Shaping a minibinder against a cyanophycin synthase-like domain

The target is a cyanophycin synthase-like N-terminal domain-containing protein from Parvibacter caecicola, and the sequence used may be just one domain of it.

Target sequence: MQLTTAMLKMPMKTDNPPFLFVEKVQFGAGRMTVLVRMASQAAETTPQQVRLLLERYPDLPHHACVNDEGPTFAAVMDHTSTAHLLEHLIISQQLRLSPAAPAFSASAPVPLYFRGATTWVSRAEGRARIEVDFADDLIALEALHNALADLSCLAP

The site has three parts: an N-terminal stretch that includes L3, M7, L8, K9, M10 and P11, a strand from V22 to F27, and a helix running through D137 to L148, just after D136. The binder is a 67-residue protein with three helices.

Starting binder: MLIDKLIKIYKEEIGDDEKEMVAVLNRFLDILAVMPDLDVDDPEAVERVKRMLRKYLEKYKKEKAAQ

Modelled complex:
């Protein structure tokens, strides 16, 4: 029996924020790698965007984060790359979606259950590489999908 | 067409229950929005797709049984 296209929704690009495009997703060695391209006007976060995200992601300031300014993501989260913000949104989503992950408290440091790193591939082109630990690739993909949708809701 | 290839993969790996297939494939199509480089002619990608479809079917069946 053949399904009609009327029963399947079209592949959707509308959940991506208009200022950040996913170019590639790879899995290997317990890491999910996401290559993104960001529009130049939205390549860095603002305090206003982060403030709105904190309603959905109260754990965000407590994430462990290697940076030059402080011990957690709080030190940089309102003035870092949008790709770096997306890394931490993916980590938060994986924590809430993973049945084995410990519960977290918004008032306590978030454990390093999923580590991540974000680096520029080409700052001039707005291209960055996000790497995040994963245990289950479907959970990691769902985390990416949900993180992008939440980021899109905050697009200027 | 990508949708036709996904239907073929589903039928080969799982079966041809139309209601289950539509539910599982619609969930999988949400994920495709974040994987623009997925090539369903690549054998490694096909094996990943098969595993994903089985996991979504298990999820669908659990949700239906909880109703």
């Amino acid at each position: 029996m053949q399904l009609t296209t009327a029963m399947l929704k079209m592949p959707m690009k509308t959940d991506n924020p208009p200022f950040l495009f996913v170019e590639k997703v790879q899995f290997g060695a317990g890491r999910m790698t996401v290559l993104v391209r960001m529009a130049s006007q939205a390549a860095e976060t603002t305090p206003q965007q982060v403030r709105l995200l904190l309603e959905r992601y109260p754990d965000l300031p407590h994430h462990a984060c290697v940076n030059d300014e402080g011990p957690t993501f709080a030190a940089v989260m309102d003035h870092t790359s949008t790709a770096h913000l997306l890394e931490h949104l993916i980590i938060s989503q994986q924590l809430r979606l993973s049945p084995a992950a410990p519960a977290f408290s918004a008032s306590a440091p978030v454990p390093l259950y999923f580590r991540g790193a974000t680096t520029w591939v080409s700052r001039a082109e707005g291209r960055a590489r996000i790497e995040v630990d994963f245990a289950d690739d479907l959970i990691a993909l769902e985390a990416l999908h949900n993180a992008l949708a939440d980021l899109s809701c905050l697009a200027p | 067409m990508l949708i036709d290839k996904l239907i073929k993969i589903y039928k080969e790996e799982i079966g041809d229950d139309e209601k289950e297939m539509v539910a599982v494939l619609n969930r999988f199509l949400d994920i495709l929005a974040v994987m623009p480089d997925l090539d369903v002619d690549d054998p490694e990608a096909v094996e990943r797709v098969k595993r994903m479809l089985r996991k979504y079917l298990e999820k669908y069946k659990k949700e239906k049984a909880a109703q």

Nothing here has been through an assay: the structures and all effects on binding are a model's predictions. Each trial makes substitutions in the template, meaning the best binder so far, and is compared with it.

1. What is the expected outcome of I3→V together with D30→F? Probably diminished binding. In the template, I3 in helix 1 only grazes the target's L8, while D30 in helix 2 forms a salt bridge with the target's K9 and rests against its H145. The variant cannot be placed on the target with confidence. Swapping a charge for a bulky ring seems the more drastic change, but the two substitutions come together and neither can be singled out. The template stays.

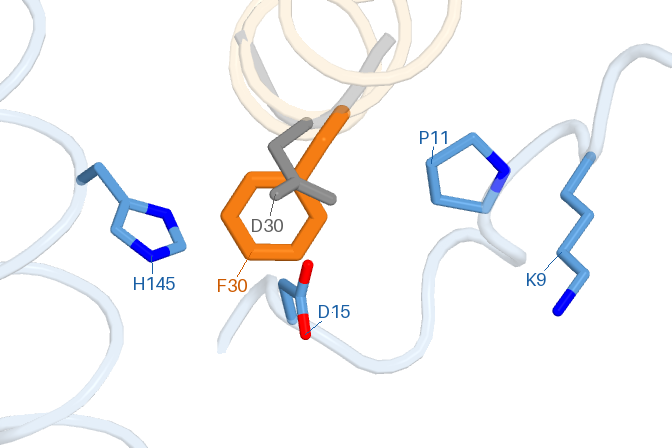
D30→F beside the target's K9, P11 and H145, with the old side chain in gray, the new one in orange and target residues in blue. Dashes in these pictures mark polar contacts in a single prediction; only those that persist from model to model count as bonds in the text.

2. Is predicted binding better after R48→V and K55→I, or not? It is not; it's worse. Both positions lie in helix 3. R48 brushes the target's F27 and D137, and K55 pairs with the target's D136 while lying against its L138. The variant has no dependable placement. Removing positive charges opposite an acidic patch is a plausible cause, though this trial cannot apportion the loss. Neither substitution is kept.

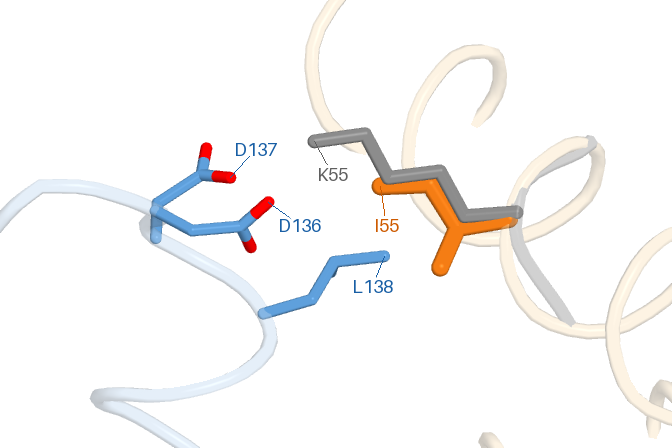
K55→I near the target's D136, D137 and L138, with the variant laid onto the template's pose.

3. What is the predicted effect of K55→I alone on binding? Negative. Again the model finds no convincing way to seat the binder, so this substitution does harm even with R48 intact. Lysine offers a flexible carbon chain to the target's L138 and a charged tip to its D136. Isoleucine, shorter and branched, is hydrophobic but cannot supply the charge. The template keeps K55.

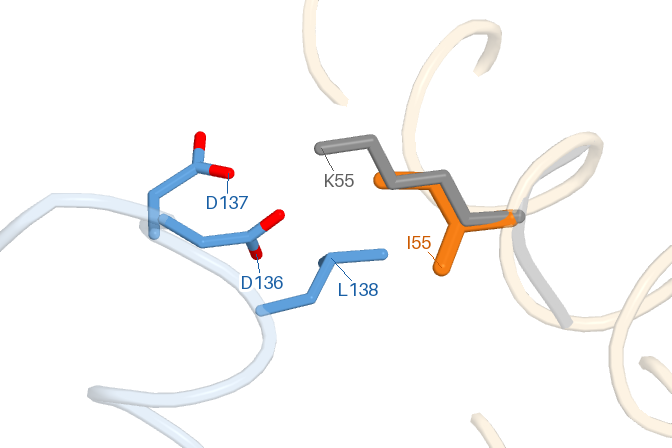
K55→I on its own, overlaid on the template's pose beside the target's D136, D137 and L138.

4. Which better describes the K59→E variant, a stronger predicted binder than the template or a weaker one? A stronger binder. K59 in helix 3 forms a salt bridge with the target's E142, whereas E59 makes no lasting contact. How could that help? The binder's K55 now pairs with E142 instead, giving up its contact with the target's L138. Perhaps the reversal relieves a crowd of positive charges on this face of the binder, but that is only an inference. The variant becomes the template.

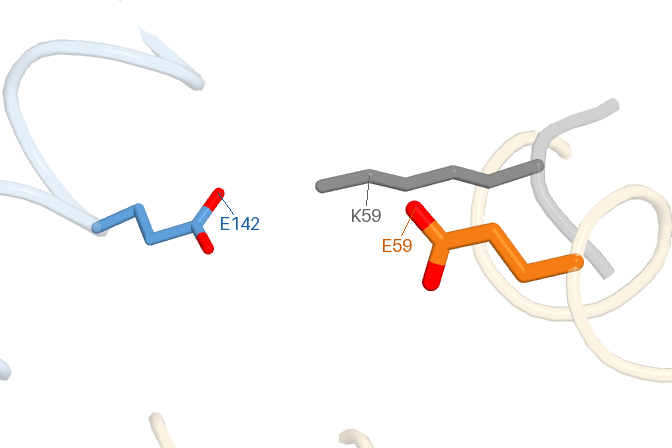
K59→E opposite the target's E142.

5. Up, down or flat: where does K55→I send predicted binding in this new template? Down, and steeply. K55 is by now bridging to the target's E142, and with isoleucine in its place no reliable complex emerges. The acidic partner has changed, yet the substitution still costs, which suggests that this part of the target favors a long, positively charged side chain. K55 stays.

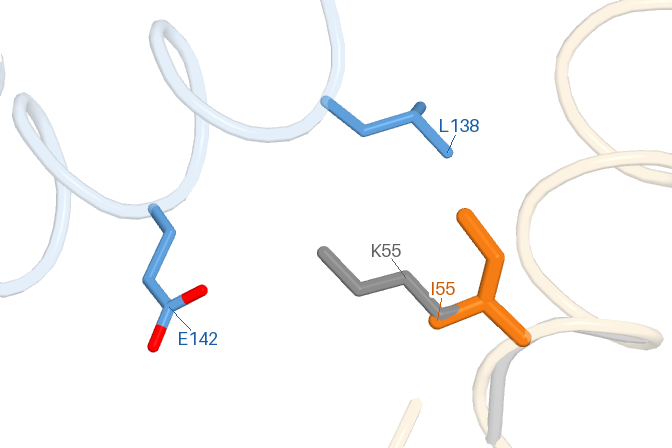
K55→I near the target's L138 and E142, with the variant superimposed on the template's pose.

6. If the R51→T variant were built, would it beat the template at binding? Probably not; it is predicted to fall far short. R51, one turn before K55 in helix 3, forms a salt bridge with the target's D137. Threonine is short, neutral and less suited to a helix, and the variant's placement becomes uncertain. The lost charge pair and a less stable helix could both contribute. R51 is retained.

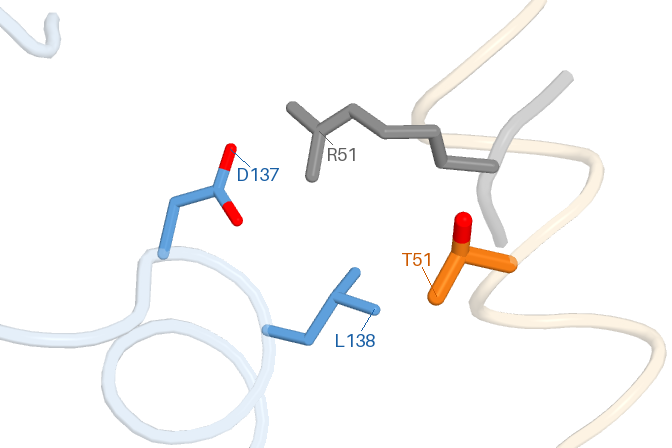
R51→T beside the target's D137 and L138.

7. What should we expect from D37→N? Probably improved binding. D37 sits in the loop after helix 2, where it leans on the target's K24 and hydrogen-bonds to the backbone of its V25. N37 does just the same, so the contacts do not explain the gain. An amide keeps the shape of aspartate while shedding its charge, which may be easier to accommodate against the strand. N37 is carried forward.

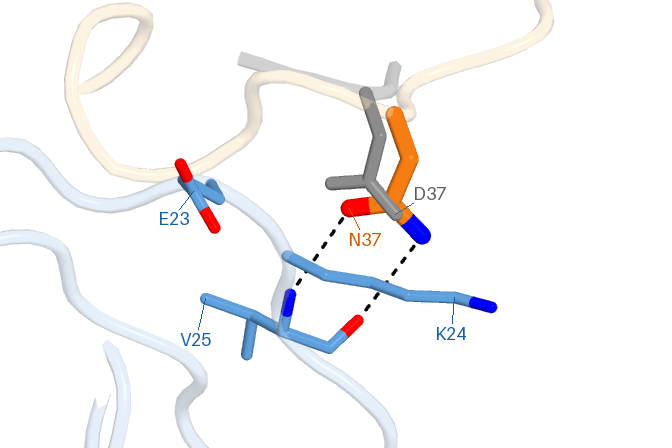
D37→N against the target's E23, K24 and V25.

8. Does the model make binding better after P36→K, or not? No, it's much worse. P36, in the same loop, nestles against the target's V22 and E23. Lysine might seem a natural partner for that glutamate, but the variant has no trustworthy position on the target. Proline's ring restricts the backbone, and it probably holds the loop in a shape that fits the strand. The template is unchanged.

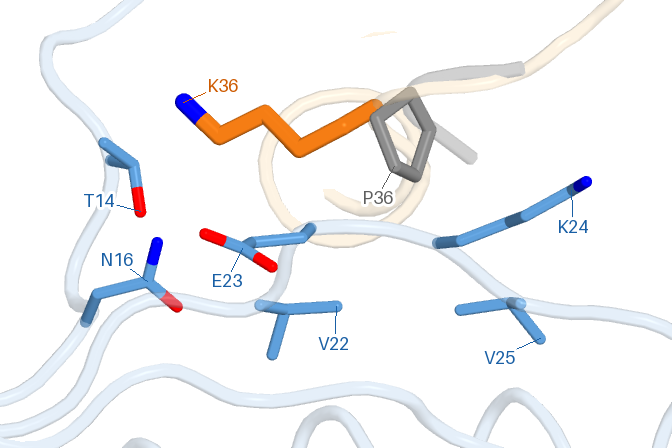
P36→K beside the target's strand from V22 to V25.

9. What is the computed effect of E18→L with D30→S? Positive, and strongly so. Both are in helix 2. E18 hardly reaches the target's L3 and T4, whereas L18 settles against its M1, L3 and M7. S30 gives up the salt bridge to the target's K9 and only skims its H145. Elsewhere, the binder's I3 and L29 gain contact with the target's L8, and L29 with its P11 too. A closer hydrophobic fit along the N-terminal stretch is a reasonable reading, though neither substitution is tested alone. Both enter the template.

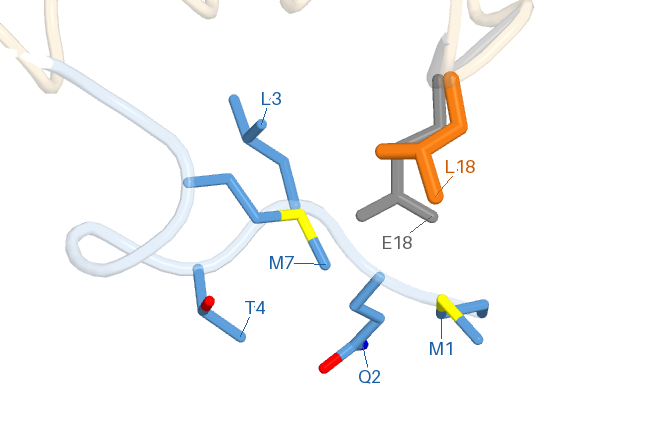
E18→L among the target's M1, L3, T4 and M7.

10. Is the E59→R variant expected to be a stronger binder than the template, or a weaker one? A much weaker one. E59 has no steady partner, and R59 makes a salt bridge with the target's E142, while the binder's P36 loses touch with the target's K24. These contacts hardly account for so large a drop. As with lysine earlier, a bridge from position 59 does not by itself make a better design. E59 stays in the template.

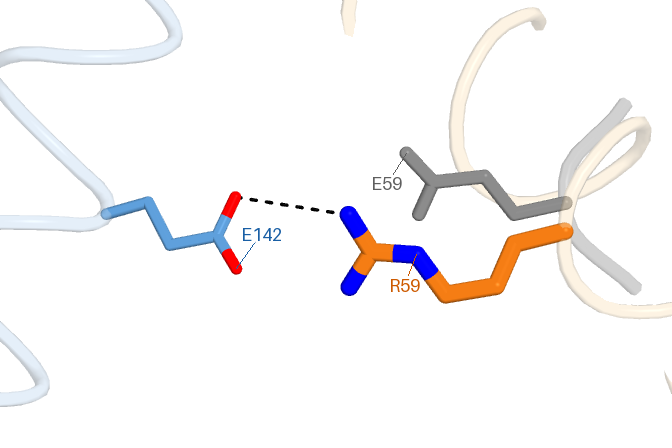
E59→R opposite the target's E142.

11. Do I3→L and Y56→F move predicted binding up, move it down or leave it flat? Down, by a wide margin. I3 touches the target's L8 and M10, but leucine there keeps only the L8 contact. Neither tyrosine nor phenylalanine at 56, in helix 3, engages the target consistently. The binder's L32 also comes away from the target's P11, although K55 gains a bridge to the target's E142. A looser hold on the N-terminal stretch may matter, but so may the missing tyrosine hydroxyl. Both substitutions are dropped.

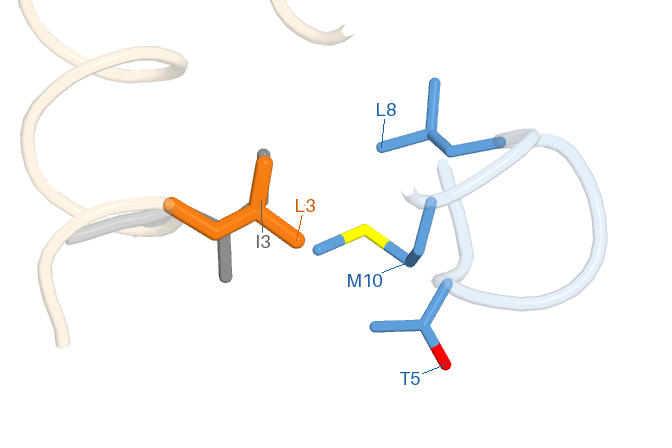
I3→L beside the target's T5, L8 and M10.

12. Would a variant with L29→W and K55→M outdo the template if it were made? Probably not; the prediction puts it far behind. L29 in helix 2 meets the target's L8 and P11, and tryptophan adds its M10. K55, here only lightly touching the target's L138, I139 and E142, gives way to a methionine resting on L138. The binder's R27 gains a bridge to the target's E142, while L32 loses the target's P11. Added hydrophobic contact is evidently no guarantee. The result fits a preference for lysine at 55, but the bulky tryptophan could equally be responsible. The template stands.

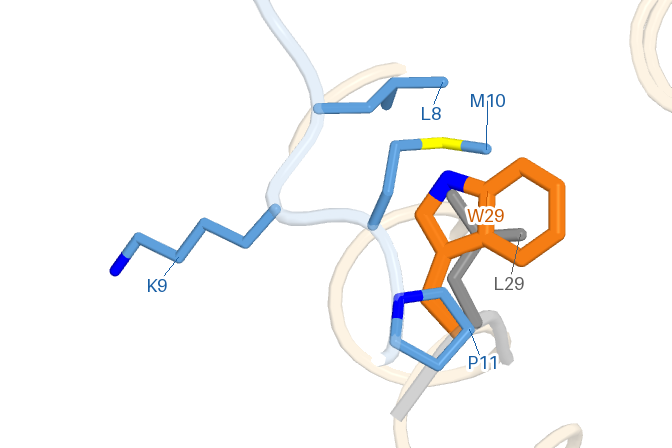
L29→W along the target's L8, K9, M10 and P11.

13. What binding outcome is expected from N26→Q with E59→R? Probably an improvement. N26 in helix 2 hydrogen-bonds to the backbone of the target's M7 and K9 and touches its L8 and K9. The longer Q26 keeps the K9 bond and the L8 contact, while R59 bridges to the target's E142. The binder also shifts: its I7 moves from the target's L3 to T5 and L8, its V22 gains the target's L8, and its L18 leaves the target's M1 and M7. Since E59→R alone does badly in this same template, glutamine makes the difference, perhaps by allowing a pose that suits the arginine. Whether it would help without R59 is untested. Both are carried forward.

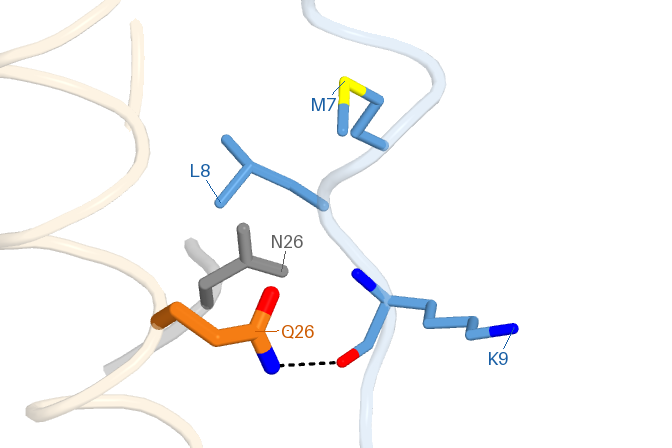
N26→Q beside the target's M7, L8 and K9.

14. Is modelled binding better after Q26→Y and M52→Y, or not? Not at all; it's far worse. Q26 bonds to the backbone of the target's K9 and lies against its L8. M52, in helix 3, fits among the target's F27, D137, L138 and L141. With both tyrosines the model cannot settle on a binding arrangement. Rigid rings may be too bulky where flexible side chains fit closely, though either could be the cause. Neither is adopted.

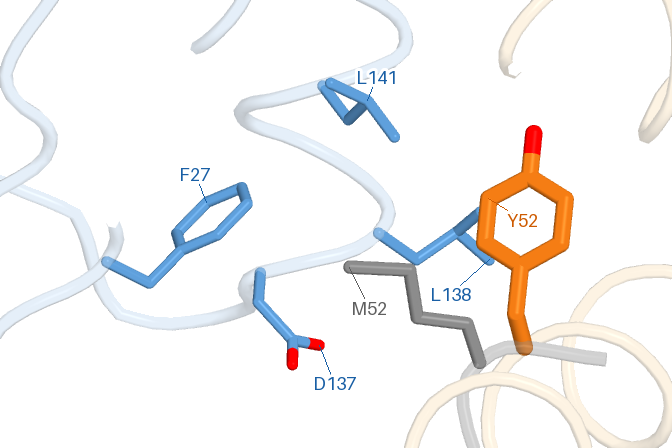
M52→Y among the target's F27, D137, L138 and L141, with the variant laid onto the template's pose.

15. How is I7→M predicted to affect binding? Neutral. The binder's I7, in helix 1, contacts the target's T5 and L8, and methionine there contacts T4 and L8. One hydrophobic side chain replaces another and L8 remains covered, which may be why little changes. The template keeps isoleucine.

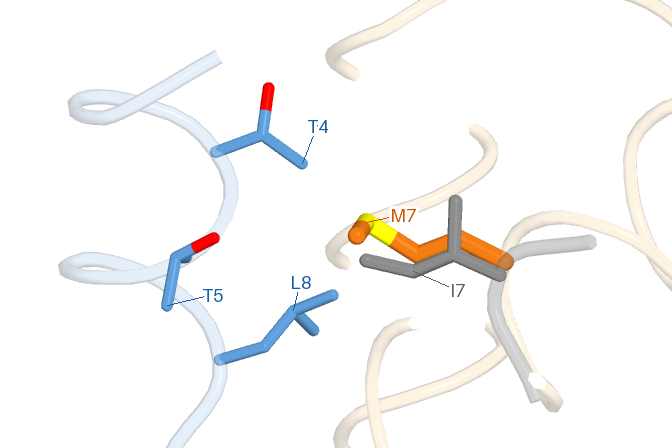
I7→M near the target's T4, T5 and L8.

16. With I31→L and R59→V, is the computed binder stronger than the template, or weaker? Considerably weaker. I31 in helix 2 lies across the target's L141, E142 and H145, whereas leucine reaches only H145. V59 loses the bridge to the target's E142. The far end rearranges too, with the binder's I3 and I7 leaving the target's L8 for its M10 and L3, respectively. Both substitutions loosen contact with the target's helix, and their shares of the loss cannot be separated. The template is retained.

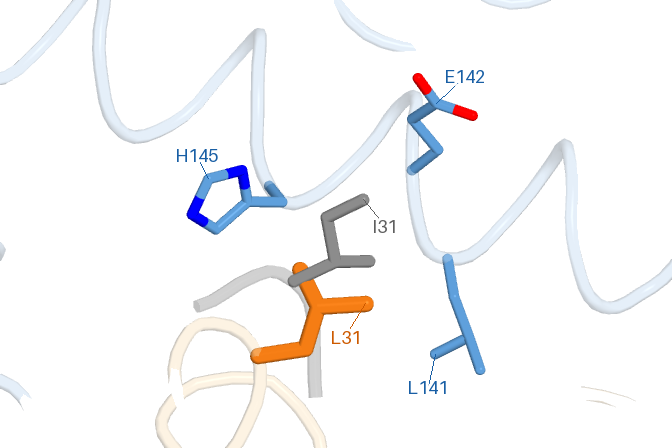
I31→L against the target's L141, E142 and H145.

17. Up, down or flat: what do L18→I and R27→M do to predicted binding? Down, a long way. Both lie in helix 2, where L18 touches the target's L3, and R27 forms a salt bridge with the target's E142 and a hydrogen bond with its N146. The variant has no well-defined seat on the target. Methionine cannot reproduce those polar interactions, but isoleucine's branching close to the backbone might also disturb the helix. Neither substitution is kept.

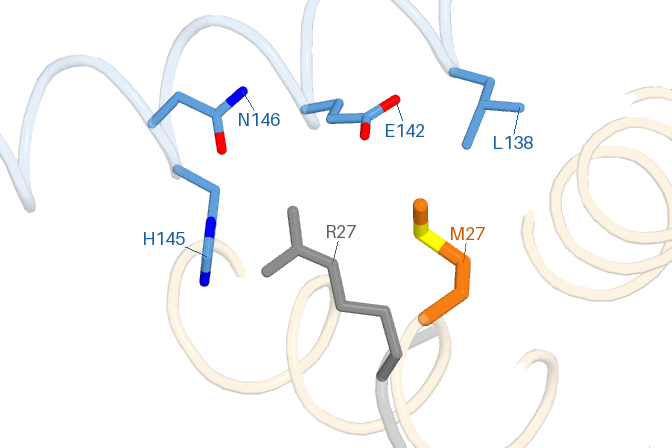
R27→M near the target's E142, H145 and N146, with the variant overlaid on the template's pose.

18. Supposing the L32→R variant were built, would it beat the template? Probably not; it is expected to trail badly. L32 in helix 2 rests on the target's M10, and arginine finds no stable contact. The binder's L29 gains the target's P11, but I3 and I7 again slip off the target's L8. A charged side chain probably suits this hydrophobic spot poorly. The template keeps L32.

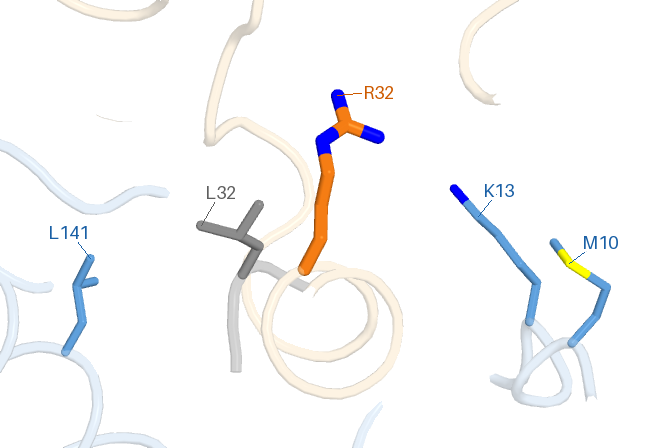
L32→R near the target's M10, K13 and L141.

The best design overall is the one from trial 13, which differs from the start by E18→L, N26→Q, D30→S, D37→N and K59→R. Its interface is modelled with confidence, and it is predicted to bind far better than the starting binder.

Final binder: MLIDKLIKIYKEEIGDDLKEMVAVLQRFLSILAVMPNLDVDDPEAVERVKRMLRKYLERYKKEKAAQ

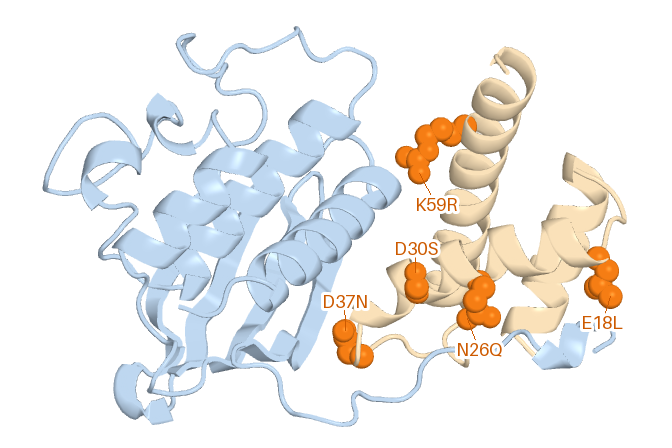
The final complex, with the target in pale blue, the binder in pale orange and the side chains that differ from the start as orange spheres.

So what does this target want from a binder? Along its N-terminal stretch, the predictions favor hydrophobic side chains: the binder's I3, I7, V22, L25 and L29 around the target's L8, with L18 at the target's L3 and L32 at its M10. Methionine is tolerated at binder position 7, and an amide at 26 bonds to the target's backbone. Along the strand, they favor the binder's rigid P36 and neutral N37. At the target's helix, the favored design lays I31, V34, M35 and M52 around the target's L141, and offers the positive charges of R27, R48 and K55 to the target's D136, D137 and E142. Arginine is also preferred to threonine at 51, while at 59 it is favored only alongside Q26.

The predictions argue against trading K55 or R51 for shorter, uncharged residues, and against putting a charge at 32 or in place of P36. New aromatic rings at 26, 29, 30 and 52 appear only in paired substitutions, all of which fare worse, so they call for caution. An added salt bridge or hydrophobic contact is best judged by how the whole binder is then predicted to sit.